# Mutating a nanobody against a DnaB-like helicase domain

The target, a DnaB-like helicase N-terminal domain protein from Orientia tsutsugamushi: MEKDLAKIAPSNIQAEQMILGAILINNRALYNINEFLLPEHFYEPLHGKIYKSINLIISKGISATVISLKKYARQ

The starting binder, a 118-residue nanobody (VHH): QVQLVESGGGLVQAGGSLRLSCVVSGSASRYLFVGWYRQAPGKQRELVAAILSDGITDYVDSVKGRFTISKDNAKKTVYLQMNSLKPEDTADYFCNLLIRLKSGESVWGQGTQVTVSS

Predicted complex (target, then binder):
Amino acid sequence: MEKDLAKIAPSNIQAEQMILGAILINNRALYNINEFLLPEHFYEPLHGKIYKSINLIISKGISATVISLKKYARQ
Amino acid sequence: QVQLVESGGGLVQAGGSLRLSCVVSGSASRYLFVGWYRQAPGKQRELVAAILSDGITDYVDSVKGRFTISKDNAKKTVYLQMNSLKPEDTADYFCNLLIRLKSGESVWGQGTQVTVSS
Repeated sequence: MEKDLAKIAPSNIQAEQMILGAILINNRALYNINEFLLPEHFYEPLHGKIYKSINLIISKGISATVISLKKYARQ
Repeated sequence: QVQLVESGGGLVQAGGSLRLSCVVSGSASRYLFVGWYRQAPGKQRELVAAILSDGITDYVDSVKGRFTISKDNAKKTVYLQMNSLKPEDTADYFCNLLIRLKSGESVWGQGTQVTVSS
């Protein structure tokens, strides 16, 4: 099977990482995205779980950061 | 339908600057971000900068402090200001409007070539 660089998901994984990173830098990024982006829309399941945790933290009135994500992540 | 057209590429000396433009035509309803990607000969296409639909930006480390992504909603244009250019920045530059993550549904432009000579 022929592989297409655009079809092999390095750019999709990079896009997911960039979106999550931007949200963790500034939680305002969620305002528009949250209307149509769900955890199951992520290609990488771990990224979807991180997105879900971010939404939970923010829904509690807490800033989502790398620190708060680690503290409030489910065990 | 949405179409993206890049412009602003060219030949520039190392240390120089270029500003790329990505004009978004048509009705863009919902999207996640607009990203600038680059692809050097023989290499994989890589994301270098992104601007989310709400205006928040992010960059890969190799271009931080040198590249600035911005948008003008009135002109439906996304810019990439590239300063302190290095020969390593030589590539085809593409803008991409990302609609859906899992399927990868997006719109690509045709690209604009940037060549940085030493």

The site on the target spans helical residues between P10 and H41, including A15, M18, I19, A22, I33 and F36, and the loop residues N26, Y31, L37 and F42. Both chains are numbered sequentially, without an antibody numbering scheme.

All structures here are predicted, and each effect comes from comparing computed interfaces, not from measurement. Every design is built on the running best and compared with it, and its mutations are carried forward only if it takes over that role.

## Design 1: Y31N/K102Y

The binder's Y31 in CDR1 becomes a smaller asparagine, and K102 in CDR3 an aromatic tyrosine. The starting nanobody cannot be placed reliably on the target, so neither old residue has assignable contacts. Predicted affinity decreases. The placement remains uncertain, leaving no structural explanation, and the starting sequence stays the running best.

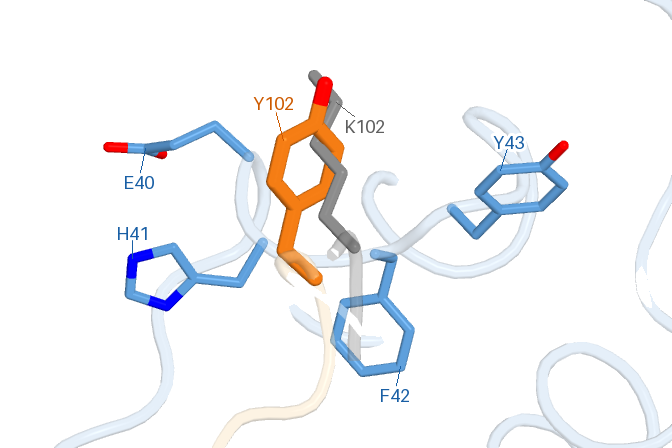
K102Y beside target residues E40, H41, F42 and Y43, with the old side chain gray, the new one orange and the target's residues blue, as in all close-ups. Here and below, any dashes link polar atoms that lie close in one sampled model; some don't hold up in repeat predictions, and the text doesn't count them.

## Design 2: D58N

D58 in CDR2, likewise without assignable contacts, trades its carboxylate for an amide. The modelled interaction gets much stronger, and this design becomes the running best.

The nanobody now has a defined position, in which N58 hydrogen-bonds to the backbone of target M18 and rests against M18 and A22. Asparagine has nearly the shape of aspartate, but it is neutral and can donate a hydrogen bond. It probably satisfies a backbone carbonyl while sparing the cost of burying a charge against nonpolar side chains.

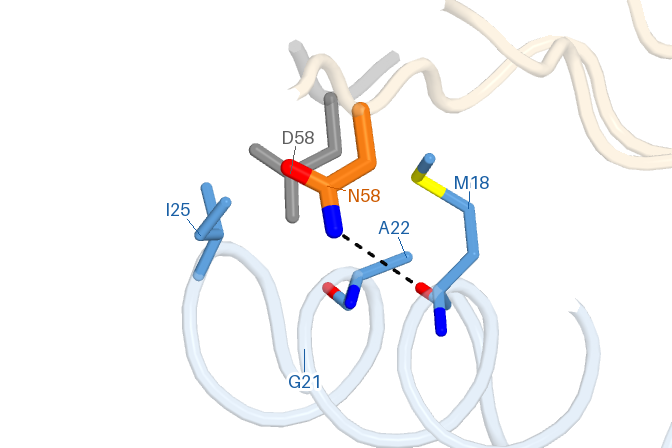
D58N with target residues M18, G21, A22 and I25.

## Design 3: Y31R/G104P

The binder's Y31 only grazes target F36, and G104 in CDR3 only grazes target N12. With arginine and proline in their places, predicted affinity decreases.

Both new residues remain peripheral. Binder L101 gains contact with target H41, but L32 leaves target I19, and the backbones of L101 and K102 lose their hydrogen bonds to N12. Proline restricts a backbone far more than glycine and may reshape CDR3, although the arginine could also contribute.

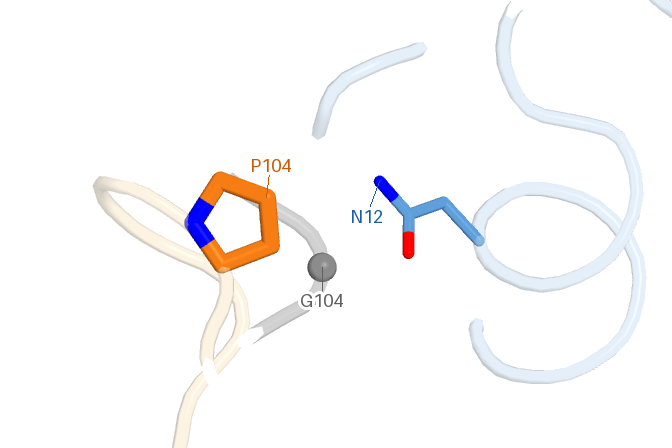
G104P with target residue N12.

## Design 4: Y31M/L52I

Methionine replaces the binder's Y31 at the fringe of target F36, and isoleucine replaces L52, a CDR2 residue lying against target A22. Predicted affinity is essentially unchanged, so the running best stands.

M31 makes no lasting contact, while I52 shifts to target I19 and I33. Binder Y37 gains a hydrogen bond to the backbone of target S11 and binder S53 reaches target F36, but R30 leaves F36 and L32 leaves I19. Gains and losses appear to cancel.

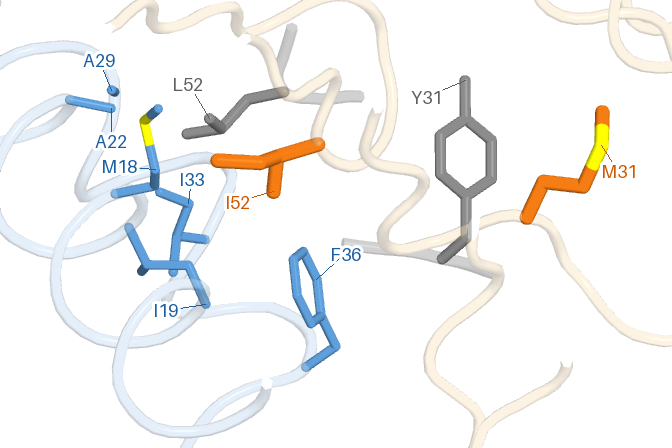
L52I and Y31M with target residues M18, I19, A22, A29, I33 and F36.

## Design 5: Y31W

Here the binder's Y31, still just brushing target F36, changes alone to the larger tryptophan. The modelled interaction gets weaker.

W31 reaches F36 no better, and CDR2 loses contacts: A50 with target M18, I56 with target R28 and N58 with target A22. The extra bulk may shift the nanobody's seating without adding useful contact of its own.

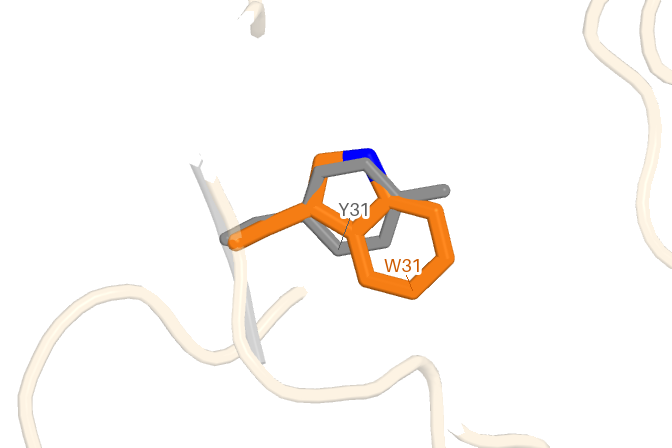
Y31W, with no target residue near enough to be drawn.

## Design 6: Y31V/F33I

Two CDR1 aromatics become branched aliphatic residues: Y31, at the edge of target F36, and F33, which covers target A15 and I19. The result is a decrease in predicted affinity.

V31 has no persistent partner, and I33 keeps I19 but loses A15. Binder L47 picks up A15, yet L32 leaves I19 and K102 loses its backbone bond to target N12. Isoleucine may cover this helix face less well than a phenyl ring, though its effect cannot be separated from the valine's.

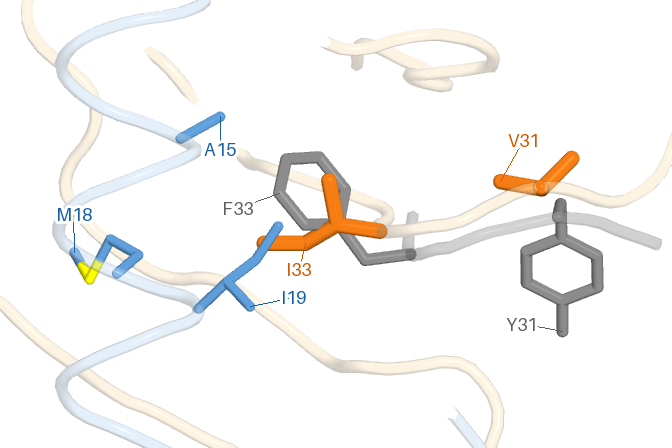
F33I and Y31V with target residues A15, M18 and I19.

## Design 7: N58Q

The binder's N58 touches target M18 and A22 and hydrogen-bonds to the M18 backbone. Glutamine keeps the amide and adds one methylene group. Predicted affinity decreases.

Q58 still touches both residues, but the hydrogen bond is gone. Binder A50 also leaves M18, and K102 loses its backbone bond to target N12. New contacts, including a bond from binder D54 to the backbone of target A29, do not compensate. The longer side chain probably carries the amide past its partner, so reach matters as well as chemistry.

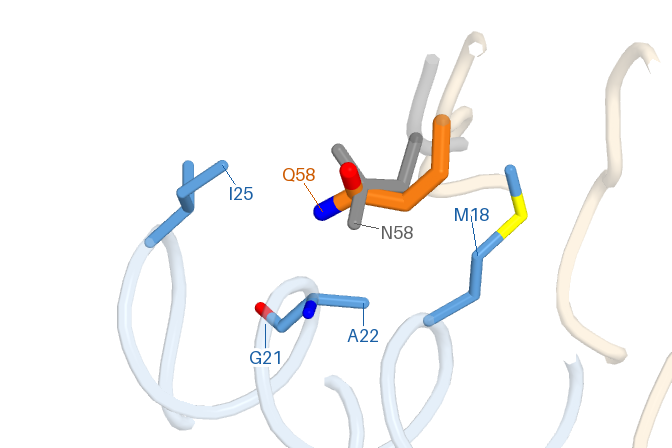
N58Q with target residues M18, G21, A22 and I25.

## Design 8: T57L/N58F

Neighboring CDR2 residues turn hydrophobic: T57, which has no consistent target contact, and N58, which bonds to the backbone of target M18. The modelled interaction gets much weaker, and the nanobody can no longer be placed reliably. A phenyl ring cannot replace the amide's hydrogen bond and may crowd the helix, although T57L could share responsibility.

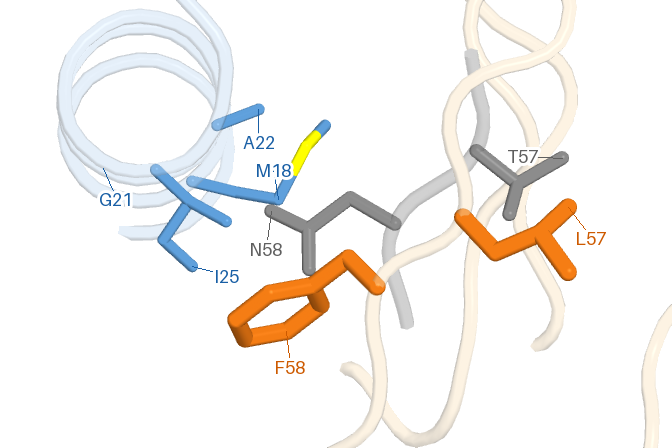
N58F and T57L with target residues M18, G21, A22 and I25.

## Design 9: F33L/L101P

The binder's F33 lies over target A15 and I19. Its L101 in CDR3 nestles among target A15, E16, I19, L37 and F42, with a backbone bond to N12. Substituting leucine and proline, respectively, decreases predicted affinity.

Binder L33 retains only I19, and P101 only E16 and the N12 bond. Both side chains are smaller than those they replace, so poorer coverage of the hydrophobic surface is a plausible cause, though neither mutation is isolated.

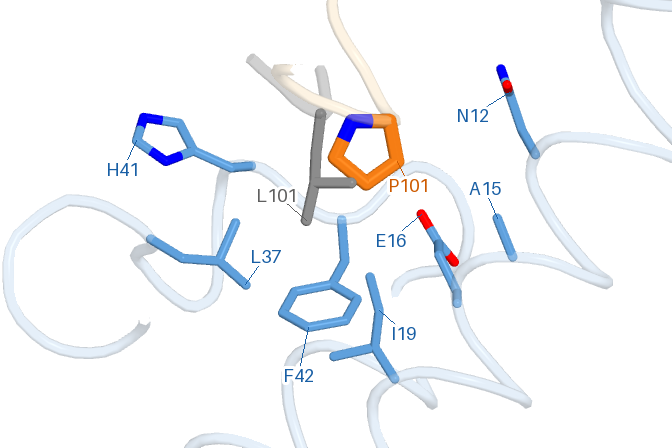
L101P with target residues N12, A15, E16, I19, L37, H41 and F42.

## Design 10: R30N/D54A

Two binder charges are removed: R30 in CDR1, which leans on target F36, and D54 in CDR2, which meets target N32. Predicted affinity increases, and both mutations join D58N in the running best.

N30 keeps the F36 contact, while A54 only skims target R28, A29 and N32. Binder L32 now also touches target I33. Smaller, neutral residues at the rim may let the hydrophobic center settle more closely, but either mutation could be responsible.

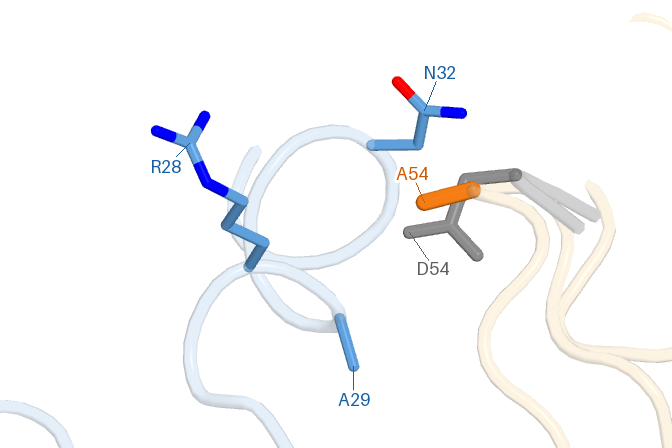
D54A with target residues R28, A29 and N32.

## Design 11: Y31T/N58L

The binder's Y31 now brushes target I33 and F36, while N58 touches target M18, A22 and I25 and keeps its bond to the M18 backbone. With threonine and leucine substituted, predicted affinity decreases sharply.

No dependable placement remains. Leucine resembles asparagine in shape but cannot hydrogen-bond through its side chain, which fits a need for the amide. Y31T may also be damaging.

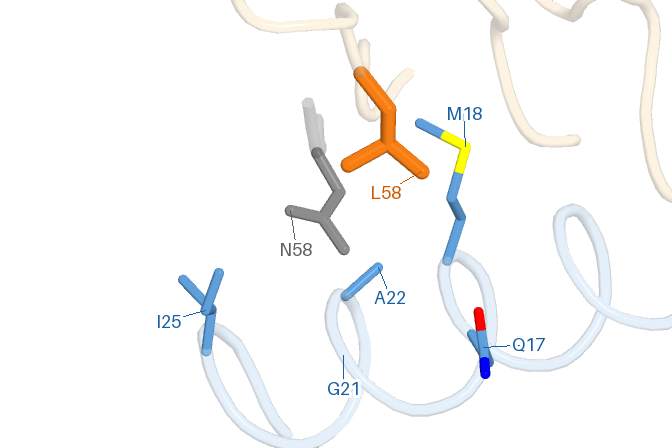
N58L with target residues Q17, M18, G21, A22 and I25.

## Design 12: L52A/L101I

Two binder leucines change: L52, against target A22, and L101, against target E16, I19, L37 and F42. The modelled interaction becomes far weaker, and the nanobody's position is again uncertain.

Alanine removes most of one hydrophobic side chain, and isoleucine moves the other's branch closer to the backbone. Either could spoil the fit while leaving the residue nonpolar.

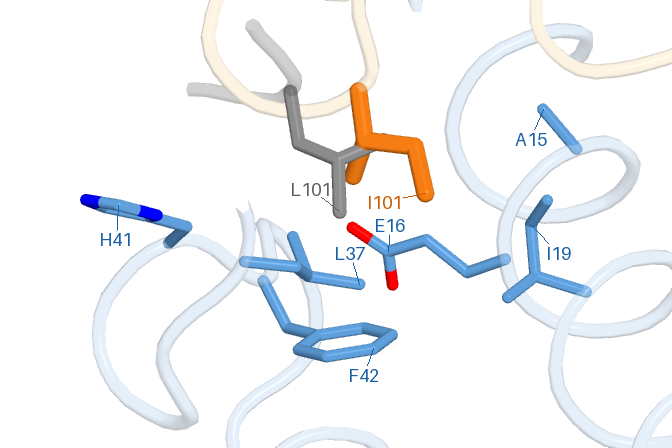
L101I with target residues A15, E16, I19, L37, H41 and F42.

## Design 13: L52M/K102G

Methionine replaces the binder's L52 against target A22. Glycine replaces K102, which hydrogen-bonds to the backbone of target E40 and, through its own backbone, to target N12 and H41. The modelled interaction gets stronger, and both mutations enter the running best.

M52 spans target I19, A22 and A29. G102 gives up the hydrogen bonds and only grazes H41, but binder R100 gains target F36 and L101 gains H41. The longer, flexible methionine probably fills the hydrophobic surface better, and glycine may let CDR3 settle. Together they appear to outweigh the lost bonds.

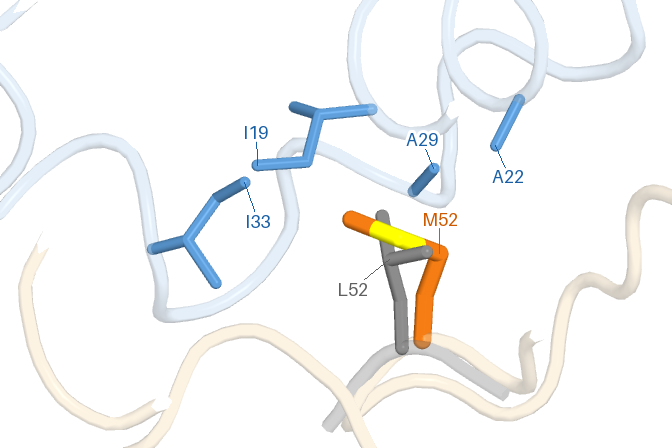
L52M with target residues I19, A22, A29 and I33.

## Design 14: A54P/L101P

Proline replaces both the binder's A54, which skims target R28, A29 and Y31, and its L101, which contacts target E16, I19, L37, H41 and F42. A large decrease in predicted affinity follows.

P101 keeps the same partners, and P54 moves closer to R28 and A29. Despite some gains elsewhere, binder A50, M52 and I56 lose target M18, A22 and R28, respectively. The contacts do not fully explain so large a decrease, though the prolines may strain their loops.

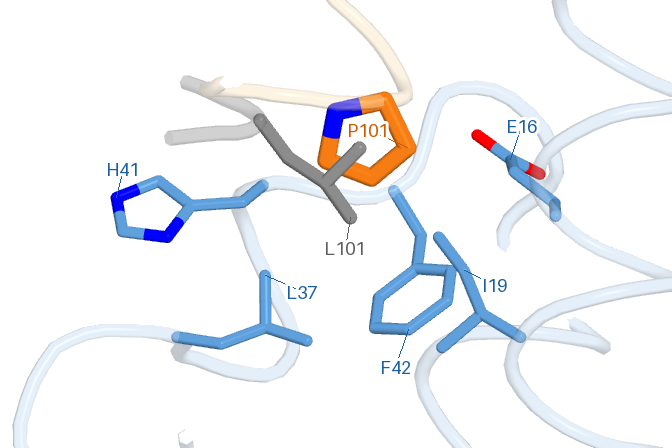
L101P with target residues E16, I19, L37, H41 and F42.

## Design 15: L32Y

The binder's L32 in CDR1 sits among target I19, I33, F36 and L37, all hydrophobic. Changing it to tyrosine makes the modelled interaction weaker.

Y32 touches the same residues, and binder G102 gains a backbone bond to target N12. However, R100 loses target F36 and L101 loses target L37. The larger ring probably crowds CDR3 away from the patch they share, and its hydroxyl is a poor match for such nonpolar surroundings.

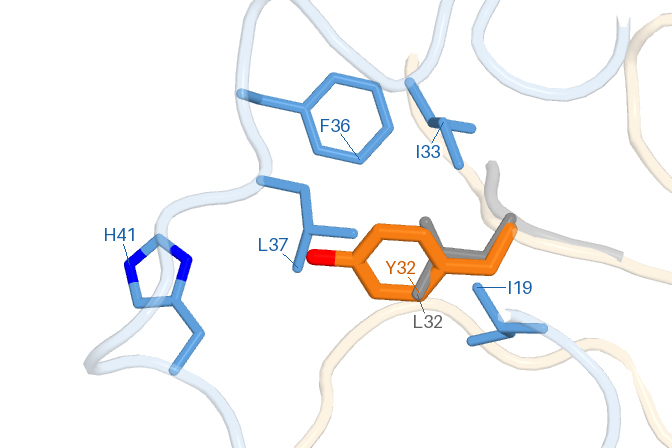
L32Y with target residues I19, I33, F36, L37 and H41.

## Design 16: Y59L

Y59 in the binder's CDR2 makes only glancing contact with target M18. With leucine there, predicted affinity holds roughly steady, and the mutation is not kept. L59 is equally peripheral, which suggests that the aromatic ring adds little to the interface.

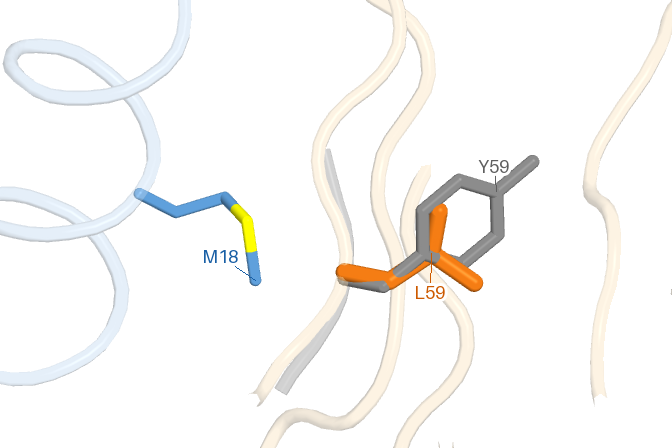
Y59L with target residue M18.

## Design 17: N30R/R100G

The binder's N30 and R100 both lean on target F36. The first returns to arginine, and the second becomes glycine. The modelled interaction is about as strong as before, leaving the running best in place.

R30 maintains contact with F36, whereas G100 has no lasting partner, and binder L32 and L101 lose target I19. The contacts do not explain why these losses cost so little, but the R100 side chain seems dispensable in this combination.

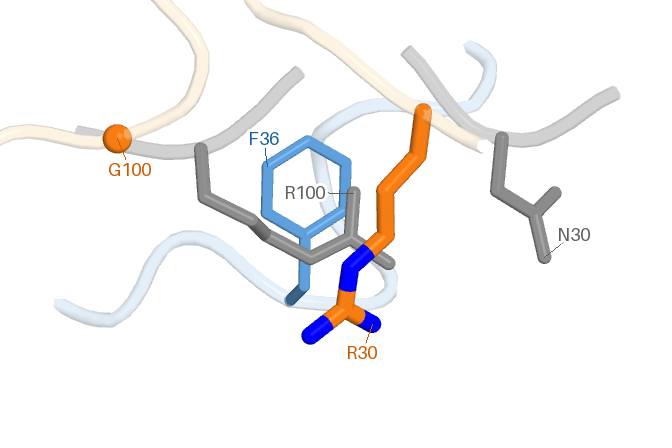
N30R and R100G with target residue F36.

## Design 18: A54Y/R100L

Tyrosine replaces the binder's A54, at the margin of target R28, A29 and Y31, and leucine replaces R100 against target F36. Predicted affinity decreases greatly, and the model offers no trustworthy placement. A bulky ring may not fit at position 54, but the leucine cannot be ruled out as the cause.

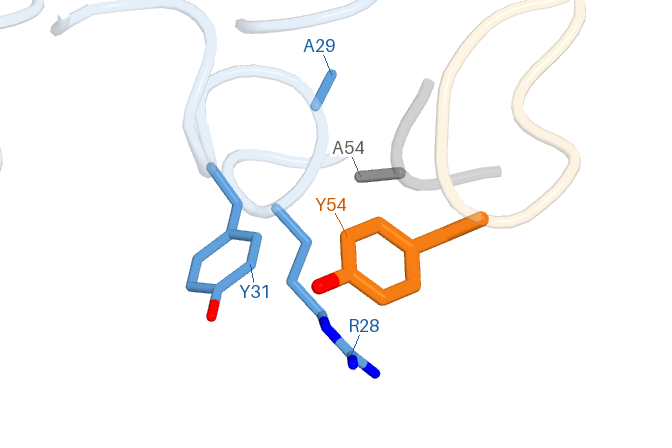
A54Y with target residues R28, A29 and Y31.

## Design 19: Y31T/F33Y

The binder's Y31, lightly touching target I33 and F36, becomes threonine, while F33, over target A15 and I19, gains a hydroxyl as tyrosine. The modelled interaction gets much weaker, with no reliable placement.

Burying a hydroxyl against nonpolar residues could be costly. However, design 11 also contains Y31T and fares similarly, so the threonine is an equally plausible cause.

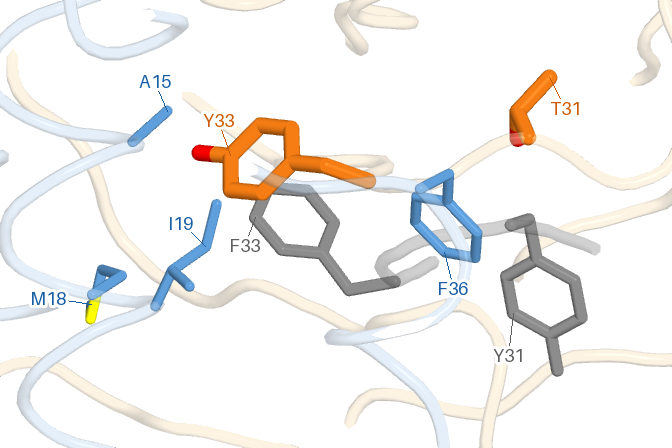
F33Y and Y31T with target residues A15, M18, I19 and F36.

## The resulting nanobody

The overall best is design 13, carrying R30N/L52M/D54A/D58N/K102G. Its predicted affinity is far higher than that of the start, and its interface is modelled with confidence.

Its sequence: QVQLVESGGGLVQAGGSLRLSCVVSGSASNYLFVGWYRQAPGKQRELVAAIMSAGITNYVDSVKGRFTISKDNAKKTVYLQMNSLKPEDTADYFCNLLIRLGSGESVWGQGTQVTVSS

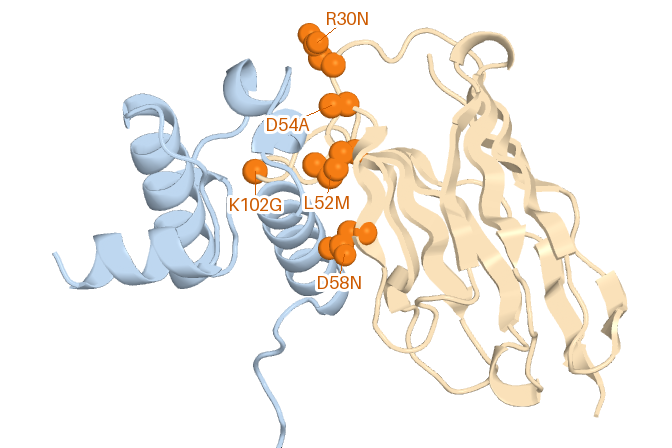
The whole final complex, with the target pale blue, the binder pale orange and the side chains that differ from the start as orange spheres.

## What this target wants from a binder

The predictions favor hydrophobic side chains fitted closely to the target's helices, together with a precisely placed amide. The clearest preference is for asparagine at binder position 58, bonding to the backbone of target M18. Aspartate and glutamine each do worse as the only difference, as do paired designs containing leucine or phenylalanine.

In CDR2, the favored design uses a flexible M52 across target I19, A22 and A29, supported by A50 on M18 and I56 on A22, N26, R28 and A29. Framework L47 touches target Q14 and M18 and bonds to Q14 through its backbone. In CDR1, leucine is preferred to tyrosine at position 32, among target I19, I33, F36 and L37, and F33 covers target A15 and I19. In CDR3, L101 lies against target E16, I19, L37, H41 and F42. Every design altering binder F33 or L101 is predicted to bind more weakly, though always with a second mutation present.

At the rim, the predictions favor the combinations that bring in small, neutral N30, A54 and G102, and they tolerate leucine at binder position 59. They argue against extra bulk at positions 31 and 32 and, less directly, against proline in CDR2 or CDR3, a large ring at 54, and a hydroxyl or smaller side chain at 33. The binder's Y31 is best left alone despite its slight contact, since no design replacing it increases predicted affinity.